Researcher: The target is an ABC transporter domain-containing protein from Pseudoalteromonas, possibly just one domain of it: MNLSLRKIHHKLQGRDVFNNLNLEVQCGECCVIKGVSGSGKSLLFSMLCDIVRPQNGCVVYNNVCLPDMDKSQYYSYKKQTGAIFQLPALISNLTLKENLLLPLNQFCNDLSYQDKLKIIESKCEEIGLHNQLELRTDHLSIGMASLVGVIRATILQPSVIIWDSPICEVDCHWADYEINLIKNLKNSGVTQILFSNRRVISTLADSVYQLKSGLCYAA

The starting design is a 63-residue minibinder: MSRREMMIEALERMFEELQKIDPNFNPEGYKVEEMSDEELQSLIYYLVFYYPELAPDQSELYN

The two are predicted to dock like this:
């Protein structure tokens, strides 16, 4: 599955944030987007996730502009896209299990409850939480909450991952986990768009771009 | 109305719709009045991403 931005124009409060921005990400490509604070990285992340629609131009998934998608195409786009937010946005009054059931209930209704639990237990074992599924997520450290956000986004085995600030909220041990996950996703042919200024993340990429002055430049 | 107030109202509407889908969902644990603007925005973005039918009107959030 490929993902691209075509002729993006977007203004906020009279200021041009993006001015004819283009980016092509090939199927299975690991792409890193760098940019200083205020360059528009968070807005671009939200556009790729179809949370915010550009005023002009479009995001293109698998050669279809998102606004032109029918219901089946849009369902496939959402099911096949994992979004990892820098602030994990867990539903804090829900348990770990309940938070991880949300994507499974939304997109995997053909699975039994017990099959969903097996998936959740297996994914939580990767971060050492498989025996704490009934723990409320507001009791997690910031670092563990970040890892739960990674698990939640990858649990559907998406073909596209859009990741804001990998390794930012975790210690060195869990940074290595996230780096290895990026490598494994790349080896599995998953398309990745990573927003990071960290050199260790850029070295994993097939392509590196700089977001500056409303455009993406090859770096 | 401030951007923060608009985000809180949007979240409250989204929580009401989520309770219809899952009656055991309890929004009281969120304490949205204690969340930073960045945390509120991230939660809205997460809910819109997974439940696009709950998305607020973008004019309410960006204008």
């Amino acid at each position: 599955m490929n993902l691209s931005l075509r002729k993006i124009h977007h203004k906020l409060q009279g200021r041009d944030v993006f001015n004819n921005l283009n980016l092509e990400v090939q199927c299975g490509e690991c792409c890193v987007i760098k940019g200083v604070s205020g360059s528009g990285k968070s807005l671009l992340f939200s556009m790729l996730c179809d949370i915010v629609r550009p005023q002009n131009g479009c995001v293109v998934y698998n050669n279809v502009c998102l606004p032109d998608m029918d219901k089946s195409q849009y369902y496939s786009y959402k099911k096949q896209t994992g979004a990892i937010f820098q602030l994990p946005a867990l539903i804090s009054n829900l348990t770990l299990k309940e938070n991880l059931l949300l994507p499974l209930n939304q997109f995997c209704n053909d699975l039994s409850y017990q099959d969903k639990l097996k998936i959740i237990e297996s994914k939580c074992e990767e971060i050492g939480l498989h025996n704490q599924l009934e723990l409320r997520t507001d009791h997690l450290s910031i670092g563990m909450a970040s890892l739960v956000g990674v698990i939640r986004a990858t649990i559907l085995q998406p073909s596209v991952i859009i990741w804001d600030s990998p390794i930012c909220e975790v210690d060195c041990h869990w940074a290595d986990y996230e780096i290895n996950l990026i490598k494994n996703l790349k080896n599995s042919g998953v398309t990745q768009i990573l927003f990071s200024n960290r050199r260790v993340i850029s070295t994993l990429a097939d392509s590196v771009y700089q977001l500056k002055s409303g455009l993406c430049y090859a770096a | 109305m401030s951007r923060r107030e608009m985000m809180i109202e949007a979240l409250e509407r989204m929580f009401e719709e989520l309770q219809k889908i899952d009656p055991n969902f309890n929004p009281e644990g969120y304490k949205v009045e204690e969340m930073s603007d960045e945390e509120l925005q991230s939660l809205i973005y997460y809910l819109v991403f997974y439940y696009p039918e709950l998305a607020p009107d973008q004019s309410e959030l960006y204008n």

How does it sit?

Modeller: Every structure and outcome here is computed, not measured. The binder's second helix lays Tyr45, Tyr46, Val48 and Phe49 across a largely hydrophobic target surface that includes Ile51, Phe85 and Ala89. Binder Tyr50 and Tyr51 meet target Gln106, while the loop bearing Phe25, Asn26 and Tyr30 lies against target Ile91 and Asn93. This design is our initial baseline.

Researcher: What do Ser42→Tyr and Phe49→Tyr do to the binder?

Modeller: Predicted binding stays about level. Binder Tyr42 reaches target Phe85, Gln86 and Leu87, where serine had little contact. Tyr49 keeps much of phenylalanine's packing and hydrogen-bonds to the backbone of target Thr81. However, the binder loses contacts with target Gln106, which may offset the additions. Neither change is kept.

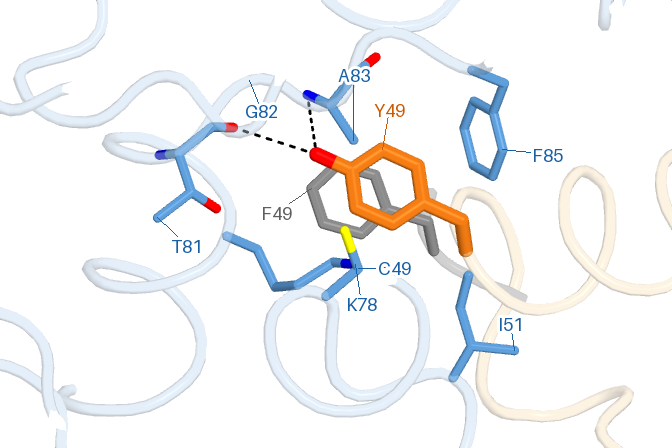
Phe49→Tyr near target Cys49, Ile51, Thr81 and Phe85, with the old side chain gray, the new one orange and target residues blue. Dashes in these pictures mark polar contacts in a single prediction; the discussion ignores those that don't recur across predictions.

Researcher: And Tyr45→Leu with Phe49→Ser?

Modeller: That step is expected to hurt, and no reliable pose emerges. Both rings lay against target Ile51, and binder Phe49 also touched target Cys49, Lys78, Thr81 and Ala83. A small, polar serine probably cannot cover that patch, though the leucine may share responsibility.

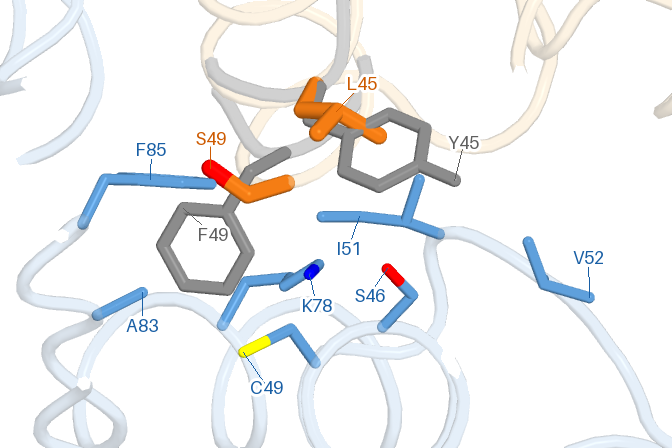
Phe49→Ser and Tyr45→Leu, with target Ser46, Cys49, Ile51, Lys78 and Phe85.

Researcher: What about Ser42→Ala and Gln58→Arg?

Modeller: The design is expected to bind about as well as the baseline. Binder Ala42 rests on target Leu87. Arg58 trades glutamine's hydrogen bond to the target's Ile51 backbone for bonds to its Asp50 backbone and Tyr74. It also approaches target Arg53, where charge repulsion may cancel any benefit.

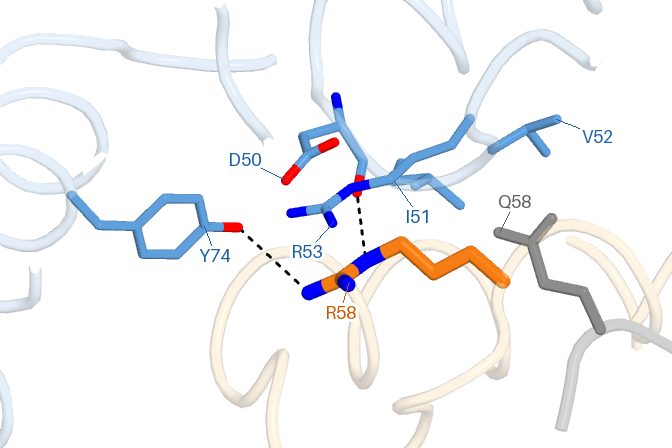
Gln58→Arg beside target Asp50, Ile51, Arg53 and Tyr74.

Researcher: Suppose we make Tyr45→Val and Pro52→Val.

Modeller: There is no clear predicted gain or loss. The pose shifts, and binder Val45 gives up tyrosine's contacts with target Ser46 and Ile51, touching Phe85 and Ala89. Binder Val52 keeps proline's partner, target Tyr74, and adds Tyr75, Lys78 and Phe107. A ring at 45 thus seems dispensable in this arrangement, but the baseline stands.

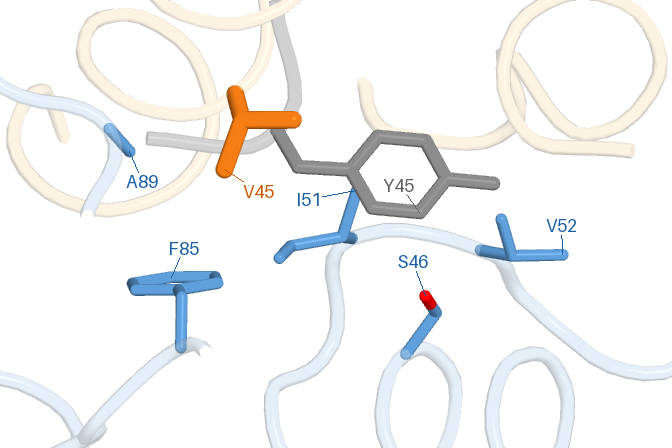
Tyr45→Val among target Ser46, Ile51, Phe85 and Ala89.

Researcher: How does Leu43→Phe fare alongside Tyr51→Gln?

Modeller: It is expected to be a weaker binder, and its placement becomes uncertain. Binder Leu43 only grazed target Ala89, while Tyr51, just past the second helix, lay against target Gln106. The bulkier phenylalanine might crowd its surroundings, or glutamine might lack the ring's packing surface. This step cannot separate the two.

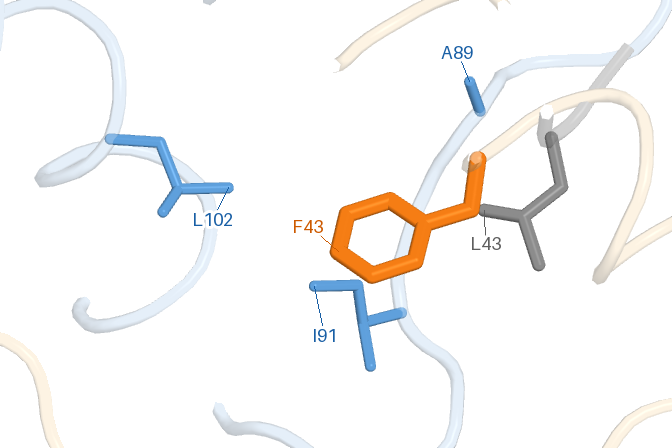
Leu43→Phe near target Ala89, Ile91 and Leu102.

Researcher: And Phe49→Met together with Tyr51→Ala?

Modeller: A predicted loss, without a dependable pose. The pair removes one ring from the patch around target Cys49 and another from beside target Gln106. Methionine is hydrophobic but flexible, and alanine has little reach, so either could contribute.

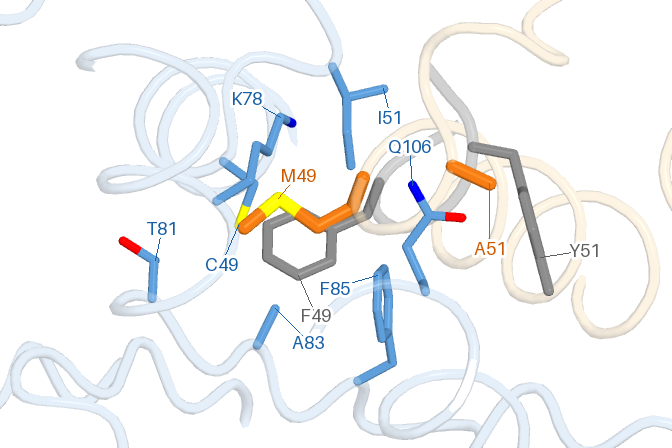
Phe49→Met and Tyr51→Ala, with target Cys49, Ile51, Lys78, Ala83 and Gln106.

Researcher: What happens with Phe49→Leu alone?

Modeller: Expected binding is roughly unchanged. Binder Leu49 leaves most of phenylalanine's patch and lies against target Lys78 and Phe107. The binder repositions, bringing its Glu39 to target Leu87 and its Ser42 to target Phe85. Those contacts may compensate, so tolerating leucine does not mean it does the same job. Phe49 stays.

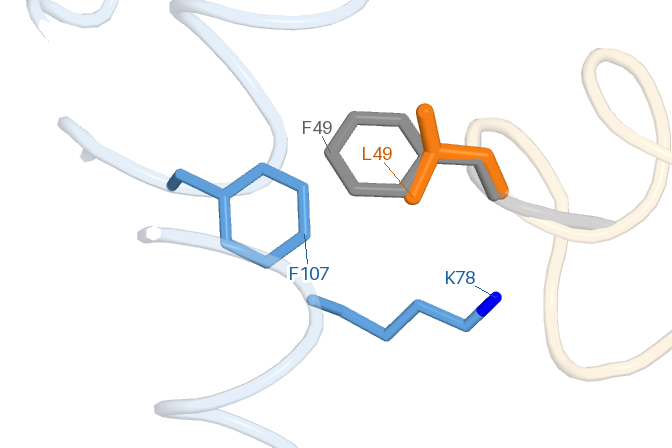
Phe49→Leu by target Lys78 and Phe107, with the old binder laid onto the new pose.

Researcher: What of Asn26→Asp and Tyr30→Phe in the binder's loop?

Modeller: They are predicted to make little difference. Position 26 bonds to target Asn93 through its backbone, which aspartate preserves. Binder Phe30 touches target Ile91 and Asn93 as tyrosine did, without needing a hydroxyl. The pair is not adopted.

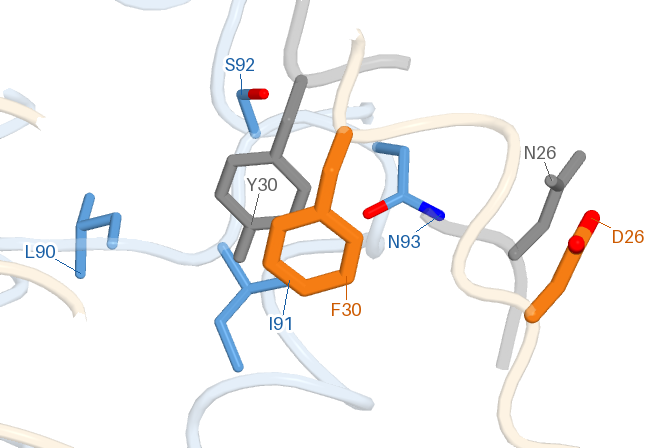
Tyr30→Phe and Asn26→Asp along target Leu90, Ile91, Ser92 and Asn93.

Researcher: And Gly29→Ala?

Modeller: It is expected neither to help nor to hurt. The added methyl meets target Asn93, which glycine hardly reached. Meanwhile binder Phe25 loses target Ile91, and binder Tyr46 loses target Phe85, perhaps balancing it. Glycine remains.

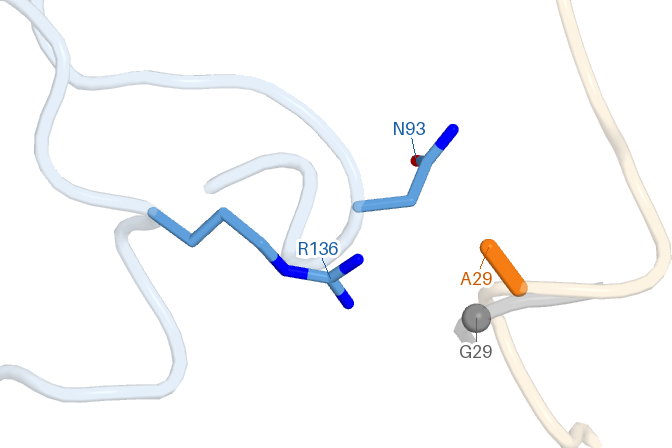
Gly29→Ala near target Asn93 and Arg136.

Researcher: What does Tyr51→Phe do?

Modeller: It gives a large predicted gain and becomes the baseline. The ring still rests on target Gln106. Elsewhere, binder Phe15 in the first helix picks up target Ile91, while binder Tyr46 loses target Leu102. Dropping the hydroxyl may lower the cost of shedding water at this site, but the contacts alone do not explain so large an effect.

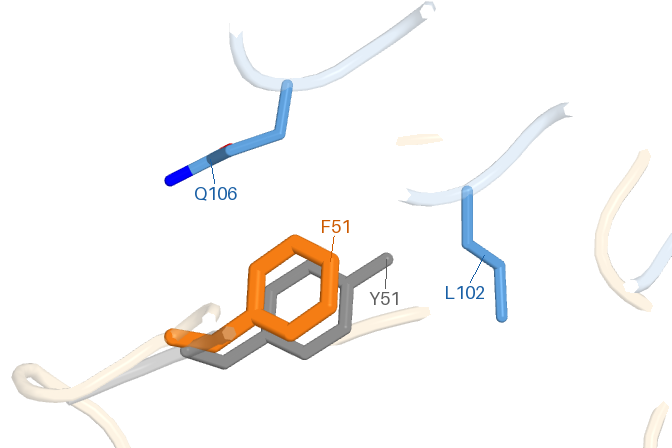
Tyr51→Phe beside target Leu102 and Gln106.

Researcher: From there, how about Glu28→Gln and Glu53→Lys?

Modeller: These are predicted to impair binding. Binder position 28 keeps its backbone bond to target Asn93, while Lys53 loses glutamate's faint touch on target Gln106. Binder Phe15 also leaves target Ile91, and Tyr50 loses its backbone bond to target Gln106. Those losses, or the more positive charge, could be responsible. Both glutamates stay.

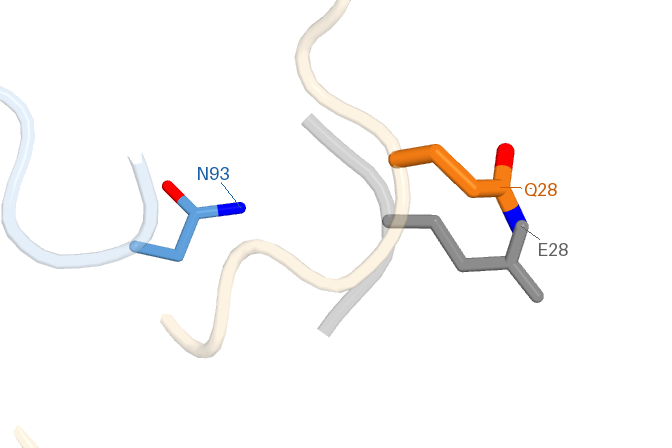
Glu28→Gln next to target Asn93.

Researcher: And Tyr46→Met with Ser59→Glu?

Modeller: This is expected to be a stronger binder, and both changes carry forward. Binder Met46 retains tyrosine's contacts with target Phe85, Ala89 and Arg152 and adds Ile91 and Leu102. A flexible, nonpolar chain plausibly fits this mostly greasy hollow better than a rigid ring. Binder position 59 has no lasting target contact before or after, though its contribution cannot be excluded.

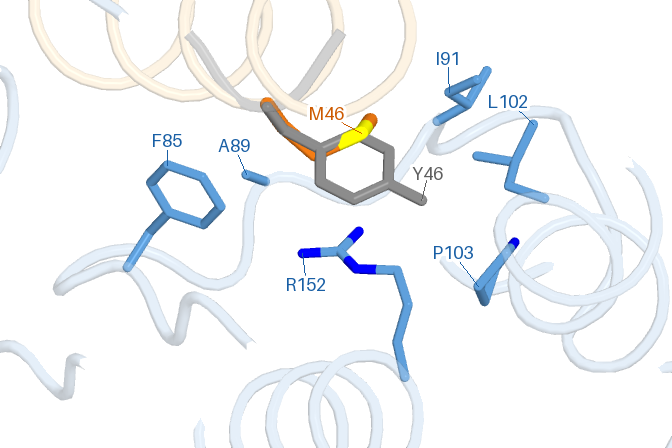
Tyr46→Met among target Phe85, Ala89, Ile91, Leu102 and Arg152.

Researcher: What comes of Val48→Phe and Tyr50→Met?

Modeller: Predicted binding holds about steady. Binder Phe48 loses valine's packing on target Ile51 and only brushes Lys78. Binder Met50 keeps target Pro103 and Arg152 and adds Leu102, but lacks the backbone bond to Gln106. This looks like an even trade, and the baseline is unchanged.

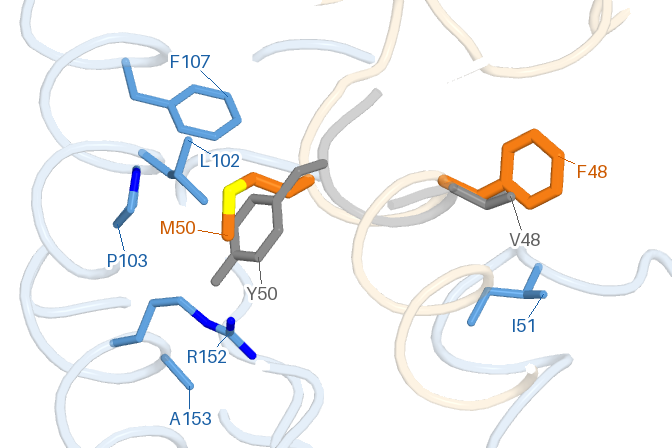
Tyr50→Met and Val48→Phe, with target Ile51, Leu102, Pro103 and Arg152.

Researcher: How about Glu28→Tyr and Glu39→Lys?

Modeller: No appreciable difference is expected, so neither is kept. Binder position 28 again bonds to target Asn93 through its backbone, as it does with glutamate and glutamine. Binder Lys39 has less contact with target Leu87 than glutamate had. This pair also adds positive charge, so overall charge alone seems a poor explanation for the earlier predicted loss.

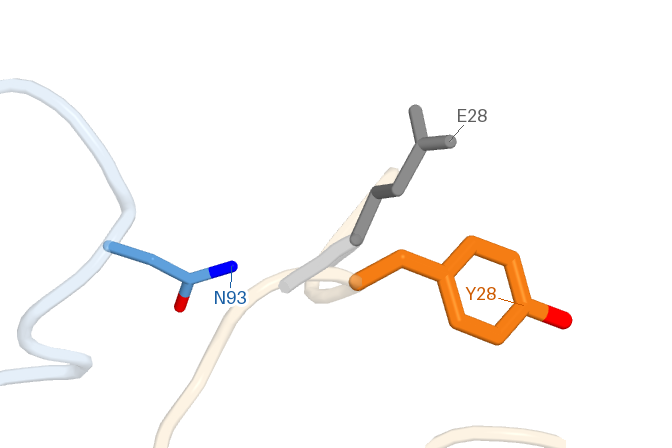
Glu28→Tyr next to target Asn93.

Researcher: And Tyr30→Phe with Asn63→Gln?

Modeller: The step is expected to help, and it becomes the baseline. Binder Phe30 keeps target Ile91 and Asn93 but lets go of Ser92. Binder Ser42 regains a hydrogen bond to the backbone of target Leu87, and the terminal Gln63 skims target Gln13 as asparagine did. Tyr30→Phe was neutral with a different partner and baseline, so neither change can take sole credit.

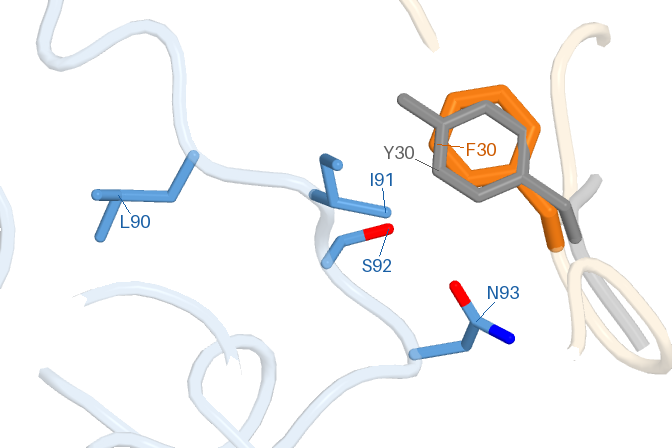
Tyr30→Phe along target Leu90, Ile91, Ser92 and Asn93.

Researcher: What do Asp22→Ile and Glu38→Val do?

Modeller: Binding is predicted to stay much the same. Binder Val38 settles on target Gln86 and Leu87, where glutamate made little contact. Ile22 exchanges a light touch on target Asn105 for equally light ones on Ile91 and Leu94. Binder Glu28 and Phe30 lose target Asn93, possibly offsetting the new packing. The baseline stays.

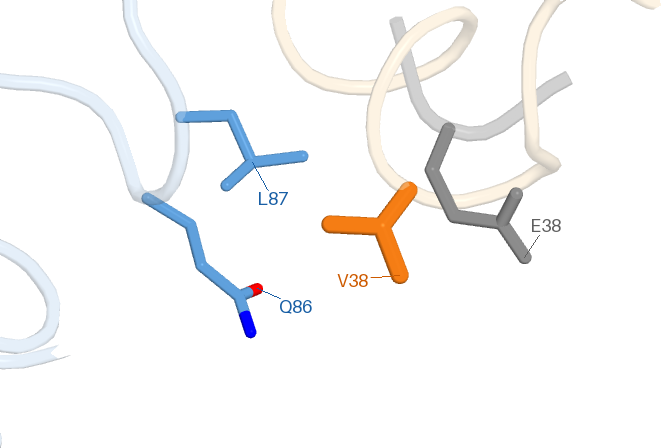
Glu38→Val beside target Gln86 and Leu87.

Researcher: Which design comes out best overall?

Modeller: The one carrying Tyr30→Phe, Tyr46→Met, Tyr51→Phe, Ser59→Glu and Asn63→Gln. It is expected to be a much stronger binder than the start, with a confidently modelled interface: MSRREMMIEALERMFEELQKIDPNFNPEGFKVEEMSDEELQSLIYMLVFYFPELAPDQEELYQ

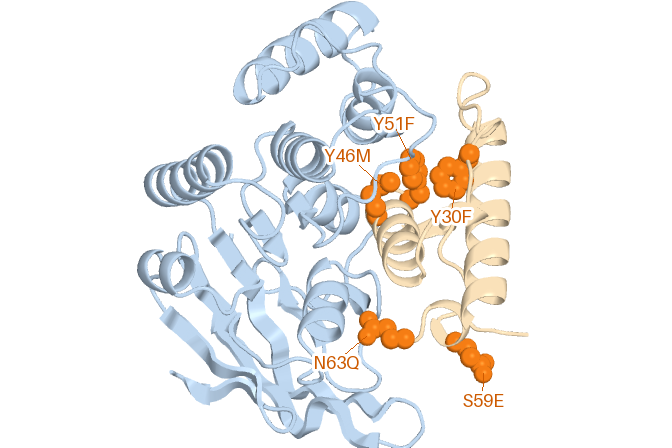
The final complex, with the target pale blue, the binder pale orange and side chains that differ from the start as orange spheres.

Researcher: So what does this target want from a binder?

Modeller: The predictions favor a hydrophobic face on and just beyond the second helix. The clearest preference is phenylalanine over tyrosine at binder position 51, against target Leu102 and Gln106. They also favor an aromatic ring at 49 to fill the patch by target Cys49 and Ile51 and, less certainly, methionine at 46 between target Phe85 and Leu102. Binder Tyr45, Val48 and Tyr50 extend that face, though each tolerates a substitute. Binder Phe15, Phe25 and Phe30 supply nonpolar packing around target Ile91, while positions 26 and 28 reach target Asn93 through their backbones.

The predictions argue against small or polar side chains at 49 and 51, and against combining Gln28 with Lys53, although all of that evidence comes from paired changes. Extra contacts at the rim bring no clear predicted gain when existing ones slip away.